The target is the core-binding (CB) domain of tyrosine recombinase THA_404 from Thermosipho africanus.

Target sequence: MDKVIEMFSDYLAHVRRHSENTLKAYKKDVRKFLTYVGKQINNIERKDVEEFLKALSKGDITGESPRETTISRYISSLNSFFNYLE

Starting nanobody, numbered sequentially along the chain: EVQLVESGGGLVQPGGSLRLSCAASGFTSSIYADSWVRQAPGKGLEWVSYITSIRGTTNYADSVKGRFTISRDNSKNTLYLQMNSLRAEDTASYYCARQELLFKPRIVWGQGTLVTVSS

Computed backbone of the complex, before any changes:
């Protein structure tokens, strides 16, 4: 988990040239996702991502119901992460 | 194959009401946003409303707020637009669209249904 997140962070910083705030936000989002799913990267399925986002929307991930912008940010983070992995 | 099919358009008098339907089939993703978009004769596209799949969050263009209501019936895989207090400027072809949001986002369009508001 930590190794993959750091490689993703390096990708965001050096290939995509994202700001430091974006790096921090995307790393945090991806870490929460990987912790929730608890699978090796190779075994993660589309359904796992969908179930995570539904749990997030109910407040099960952060302890409170998130703003719509927070849900959108997680979608962006996860899309960026899985695009990186392809 | 994925498909969106609109129905319910027609001719209605000013102040009248009409409900549009959009039947969805073939979609496998559960994370999406459905929208209504309209095009008046000779004009560009105007976004009207959306509803999210995650928790049903809705939003409306200012021009239709308070008059139009977007909704979804998941048991029928159908999106609706309830249009009340219709005005001549609401005359347009109305399209439903689904934006799949995860991984490789894409947008799928229906064929459109014509709404004419006229005396």
């Amino acid at each position: 988990m930590d190794k993959v997140i750091e490689m993703f962070s390096d990708y965001l910083a050096h290939v995509r040239r994202h700001s430091e705030n974006t790096l921090k936000a995307y790393k945090k989002d991806v870490r929460k996702f990987l912790t929730y799913v608890g699978k090796q990267i190779n075994n993660i399925e589309r359904k796992d991502v969908e179930e995570f986002l539904k749990a997030l929307s109910k407040g099960d991930i952060t302890g409170e119901s998130p703003r719509e912008t927070t849900i959108s940010r997680y979608i962006s983070s996860l899309n960026s992460f899985f695009n990186y992995l392809e | 194959e994925v498909q969106l099919v609109e129905s319910g358009g027609g001719l209605v008098q000013p102040g009248g009401s009409l409900r549009l339907s959009c039947a969805a089939s073939g979609f496998t993703s559960s994370i999406y946003a459905d929208s209504w978009v309209r095009q008046a004769p000779g004009k560009g596209l105007e976004w009207v409303s959306y509803i999210t799949s995650i928790r049903g969050t809705t939003n409306y263009a200012d021009s239709v707020k308070g008059r139009f209501t977007i909704s979804r019936d998941n048991s029928k895989n159908t999106l609706y637009l309830q249009m009340n207090s219709l005005r001549a400027e609401d005359t347009a072809s109305y399209y439903c669209a689904r934006q799949e949001l995860l991984f490789k986002p894409r947008i799928v369009w229906g064929q459109g249904t014509l709404v004419t508001v006229s005396s």

Every structure and binding outcome here is a computed prediction, with no measured affinity behind it.

Problem: What does the swap L102N, in the binder's CDR3, do to the starting design?

Solution: Predicted binding is greatly reduced. L102 rests against V49 and L53 on a target helix, whereas asparagine keeps neither contact and makes a backbone hydrogen bond to target N79. The binder shifts, gaining contacts around target E68, T69 and I71 while its S29 and S30 lose their hydrogen bonds to target E50. A polar amide probably suits this hydrophobic patch poorly. The starting design remains the running best.

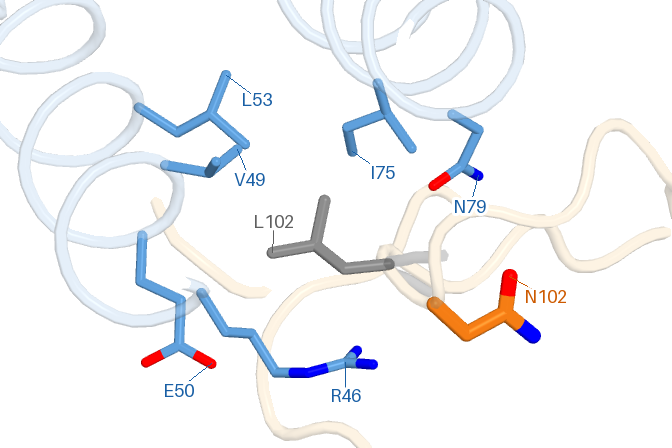
L102N near target V49, L53 and N79, with the old side chain gray, the new one orange and target residues blue. Only one of the repeated predictions is pictured each time, with dashes for its possible hydrogen bonds; only those that persist from model to model count as bonds in the text.

Problem: How does a candidate with R55H in CDR2 and F103Q in CDR3 fare?

Solution: Predicted binding is sharply reduced, and the candidate has no reliable docked position. Binder R55 normally forms a salt bridge with target E68, touches I71 and hydrogen-bonds to S65 and the backbones of S57 and P66. Binder F103 lies against target R46, V49 and F82, its backbone bonded to N79. Histidine lacks arginine's reach and glutamine lacks an aromatic face, but neither can be blamed alone. Both swaps are dropped.

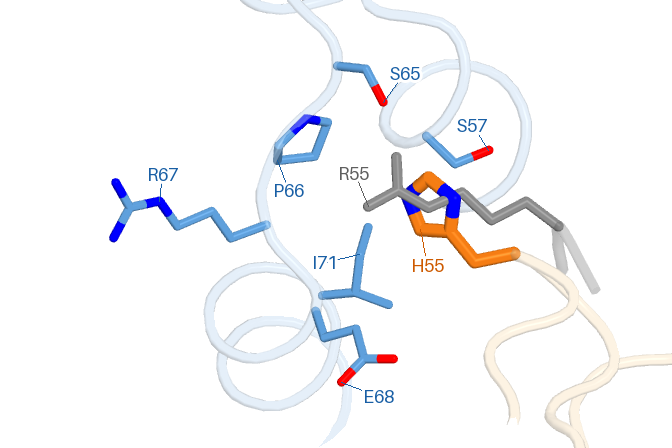
R55H beside target S57, S65, P66, E68 and I71.

Problem: What about I31V in CDR1 together with R55L in CDR2?

Solution: The pair improves predicted binding. Binder V31 keeps isoleucine's contacts with target E50 and L53 and adds I75. L55 gives up arginine's hydrogen bonds and salt bridge to nestle against target S57, P66, R67, E68 and I71, and binder T52 now touches and hydrogen-bonds to E68. Binder S30 loses its bond to target K54, and binder K104 its salt bridge to target E86. Better nonpolar packing may outweigh these losses, though the credit cannot be divided between the swaps. This candidate becomes the running best.

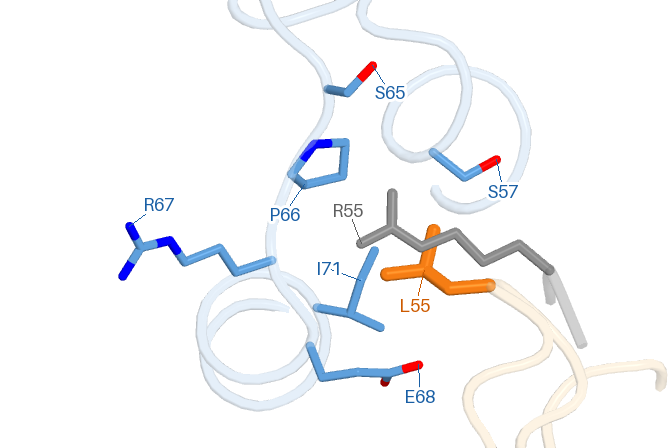
R55L beside target S57, P66, R67, E68 and I71.

Problem: What follows from I54L in CDR2?

Solution: Predicted binding is improved. The isoleucine touches target I71, while leucine also reaches target L53 and K54. Binder L102 gains contact with target E50, as binder V31 loses E50 and binder L55 loses target R67. Leucine is the same size but branches farther from the backbone, which probably lets it fit this surface better. I54L joins the running best.

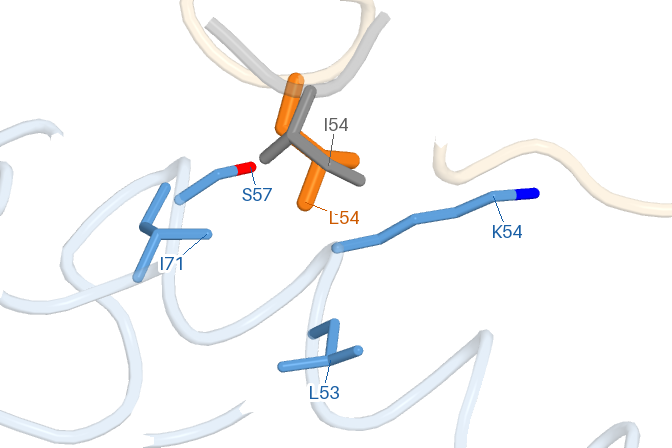
I54L among target L53, K54, S57 and I71.

Problem: How does S30D in CDR1 compare with the running best?

Solution: Predicted binding is essentially unchanged. Binder S30 hydrogen-bonds to target E50 through both backbone and side chain. Aspartate keeps the backbone bond and leans on target K54, forming a salt bridge, but it also puts a negative charge near E50. The gain and the cost plausibly cancel, and serine stays.

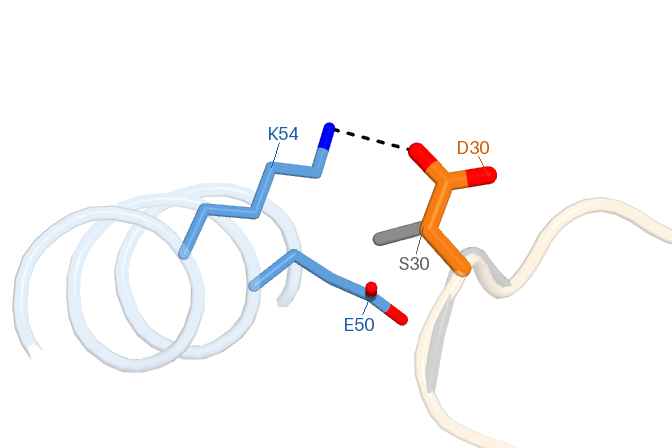
S30D beside target E50 and K54.

Problem: What happens with F103R in CDR3?

Solution: Predicted binding is greatly reduced, with no dependable binding arrangement. The swap removes the ring that meets target R46, V49 and F82, and would put a positive charge near R46. With the earlier candidate carrying F103Q, this suggests that the site needs a large nonpolar group. F103 is kept.

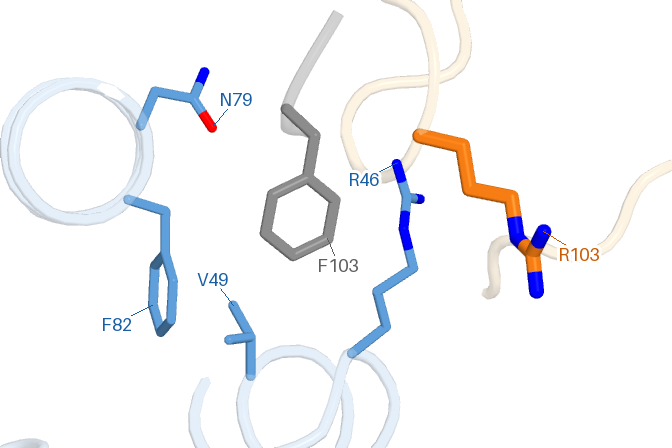
F103R, laid onto the earlier design's pose, beside target R46, V49, N79 and F82.

Problem: What is the effect of T52V in CDR2?

Solution: It reduces predicted binding. Binder T52 both touches target E68 and hydrogen-bonds to it. Valine has nearly the same shape and still touches E68, but has a methyl group in place of the hydroxyl. The lost hydrogen bond is the likely cost, and the swap is set aside.

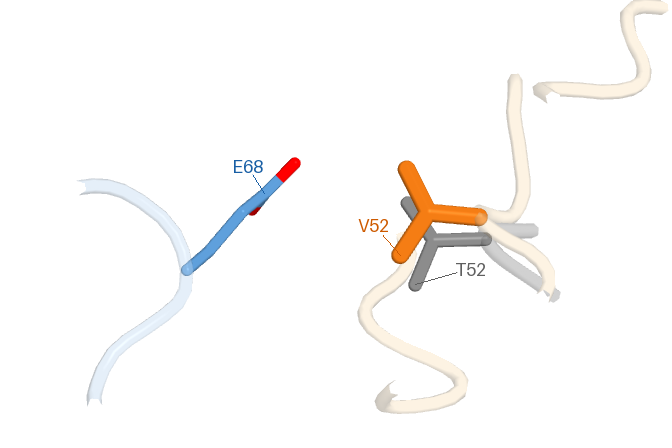
T52V beside target E68.

Problem: And T52D at the same position?

Solution: Here too, predicted binding is reduced. Aspartate replaces threonine's hydrogen bond with a negative charge close to target E68. Binder Y50 gains a bond to E68, but binder T57 loses its own, and binder L54 and L102 part from target I71 and E50, respectively. Since neither valine nor aspartate serves, this position appears to need a hydrogen-bond donor. T52 stays.

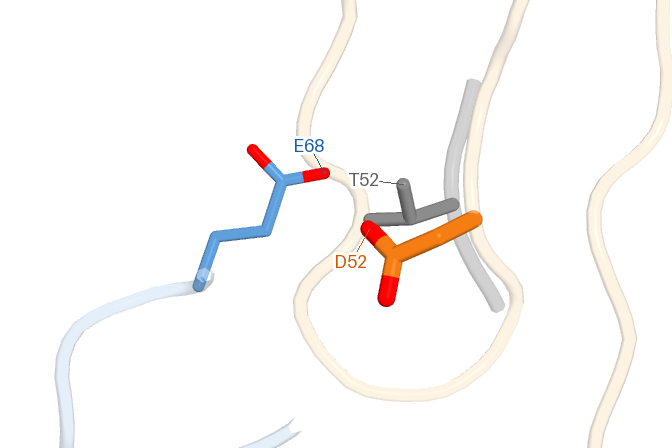
T52D beside target E68.

Problem: What does I107T in CDR3 do?

Solution: It leaves predicted binding about unchanged. Neither isoleucine nor threonine makes a lasting contact with the target here. Binder K104 regains its salt bridge with target E86, to no evident benefit. The swap is not kept.

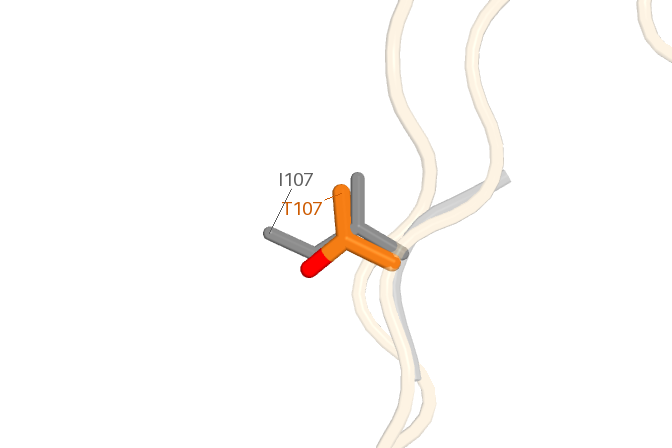
I107T, with no target residue close enough to draw.

Problem: How does the candidate with A33R in CDR1 fare?

Solution: Predicted binding is improved. Neither the small alanine nor the long, charged arginine touches the target steadily, so the contacts do not explain the gain. An effect on the binder's own loops is possible, but only a guess. A33R is carried into the running best.

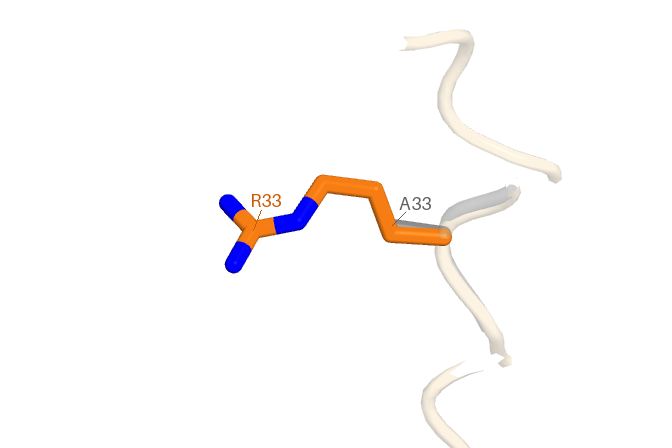
A33R, with no target residue close enough to draw.

Problem: What does S30D do now that the binder carries R33?

Solution: Again, predicted binding is about unchanged. Aspartate keeps the backbone bond to target E50 and forms a salt bridge with target K54, but trades serine's side-chain bond for a like charge near E50. The same balance seems to hold, and S30 remains.

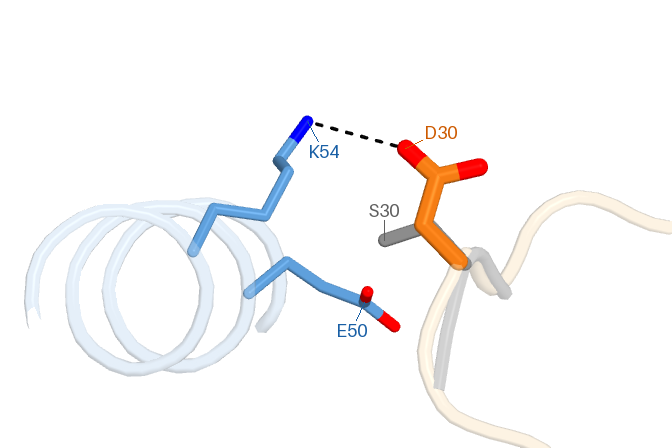
S30D beside target E50 and K54.

Problem: And I107T on this running best?

Solution: The swap leaves predicted binding effectively unchanged. Position 107 still has no stable contact with the target, which probably explains why it tolerates a polar side chain as well as a nonpolar one. I107 stays.

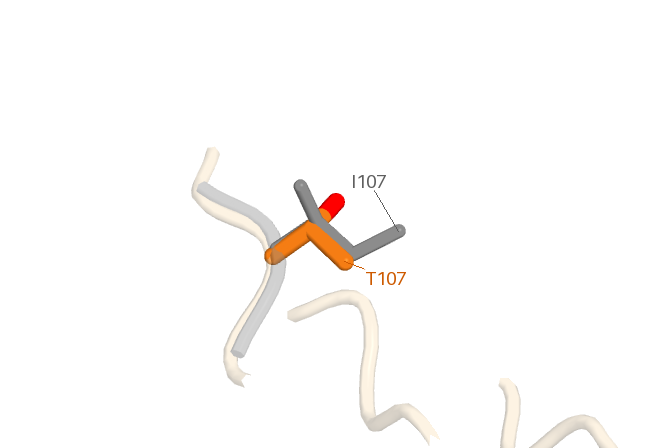
I107T, with no target residue nearby to show.

Problem: What comes of L54W in CDR2?

Solution: Predicted binding is reduced. Tryptophan keeps target I71, reaches I75 and E68, and hydrogen-bonds to E68, but abandons leucine's contacts with target L53 and K54. Binder V31 also loses target L53, and binder L55 loses I71. The bulky ring seems to disturb its neighbors' fit by more than its new contacts repay. Leucine is retained.

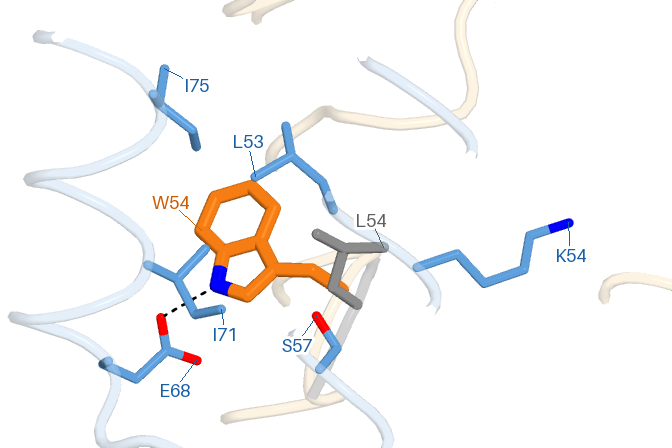
L54W among target L53, K54, E68, I71 and I75.

Problem: How does S30Y in CDR1 compare?

Solution: Predicted binding comes out about unchanged. Tyrosine loses serine's side-chain bond to target E50 and adds no contact, but the backbone bond survives. As with aspartate, this suggests that the backbone matters more here than the side chain. The running best is not replaced.

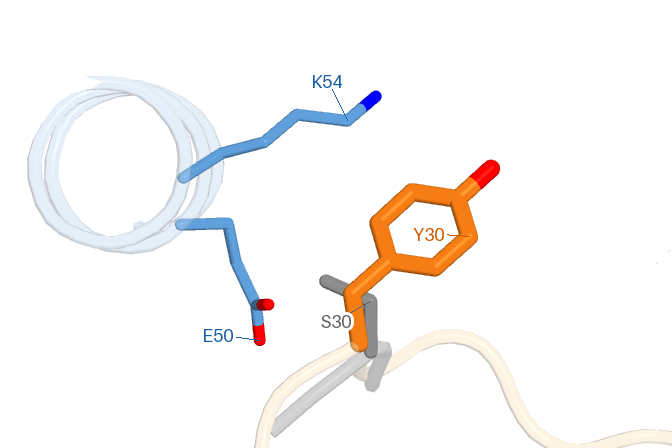
S30Y beside target E50 and K54.

Problem: What if S30D is combined with Q99I in CDR3?

Solution: Together they leave predicted binding roughly unchanged. Binder D30 again keeps its backbone bond and sits between attraction to target K54 and repulsion from target E50. Binder position 99 has no persistent target contact as either glutamine or isoleucine. Neither swap is carried forward.

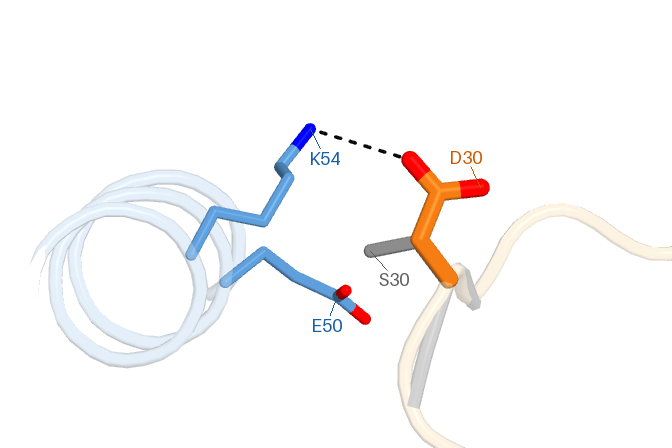
S30D beside target E50 and K54.

Problem: What does Q99I do alone?

Solution: Predicted binding is again about unchanged. With no steady contact before or after, the added hydrophobic surface apparently has nothing on the target to cover. Q99 stays.

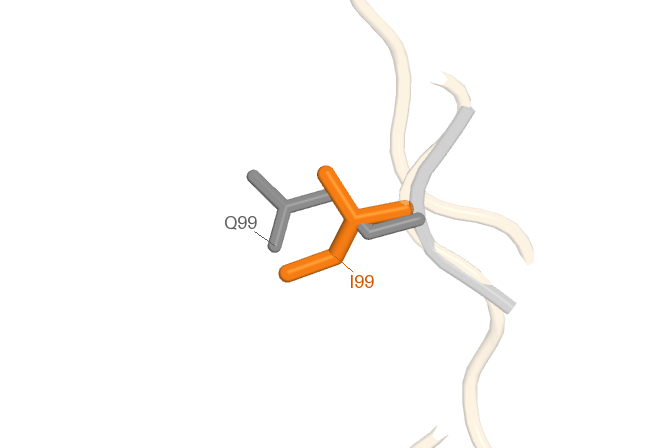
Q99I, with no target residue close enough to draw.

Problem: How do L55I in CDR2 and L101I in CDR3 fare together?

Solution: The pair reduces predicted binding. Binder I55 still meets target S57, E68 and I71, and binder I101 still touches target I75 and bonds to N79 through its backbone. The losses lie elsewhere: binder V31 leaves target L53, and binder L102 leaves target I75. Branching nearer the backbone may nudge the loops out of place, though either swap could be responsible. Both leucines stay.

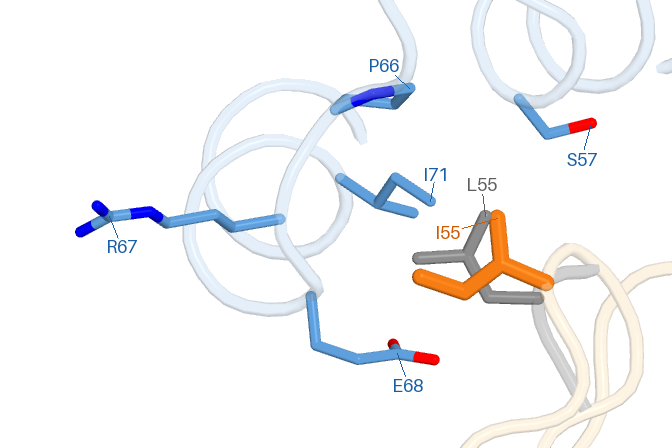
L55I beside target S57, E68 and I71.

Problem: What is the result of L55A in CDR2?

Solution: Predicted binding is reduced. Where leucine sits against target S57, E68 and I71, alanine only grazes E68 and I71. Binder L54 also loses target I71, and binder L102 loses target I75. Alanine is probably too small to fill the space and support the surrounding contacts, so L55 is kept.

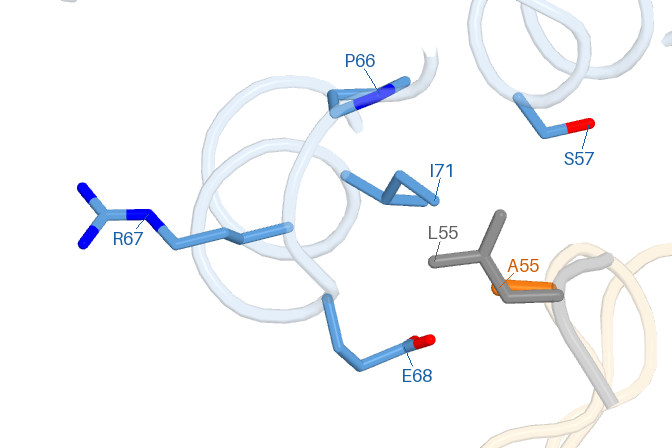
L55A beside target S57, E68 and I71.

The best design overall carries I31V, A33R, I54L and R55L. Its predicted binding is greatly improved over the start, and its interface is modelled with confidence.

Final sequence: EVQLVESGGGLVQPGGSLRLSCAASGFTSSVYRDSWVRQAPGKGLEWVSYITSLLGTTNYADSVKGRFTISRDNSKNTLYLQMNSLRAEDTASYYCARQELLFKPRIVWGQGTLVTVSS

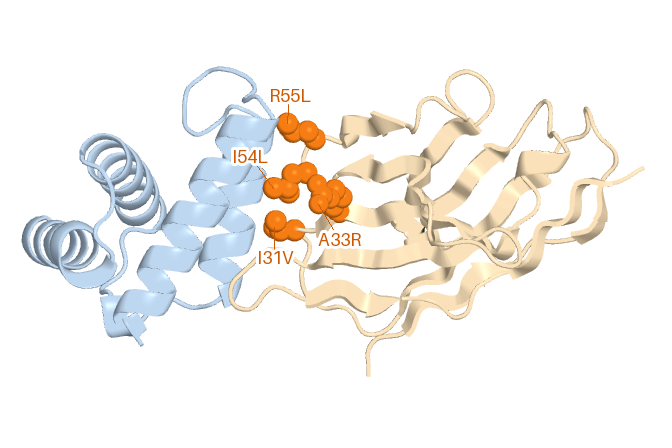
The whole final complex, with the target pale blue, the binder pale orange and the side chains that differ from the start as orange spheres.

For this target, the predictions favor nonpolar side chains covering the helical surface around V49, L53, I71, I75 and F82. In the binder's CDR3, that means L101 against target I75, L102 against V49, L53 and I75, and an aromatic F103 against R46, V49 and F82. V31 and the leucines at binder positions 54 and 55 extend this cover.

Hydrogen bonds complete the interface: binder S29 and S30 to target E50, the hydroxyl-bearing T52 and T57 to target E68, and the backbones of L101 and F103 to target N79. Binder positions 30, 99 and 107 tolerate the swaps tried, and R33 is favored for reasons the contacts do not reveal.

The predictions argue most strongly against polar or charged replacements at binder positions 102 and 103. They also disfavor losing the hydroxyl or adding a negative charge at 52, a bulky ring at 54, a very small side chain at 55, and isoleucines at 55 and 101 together.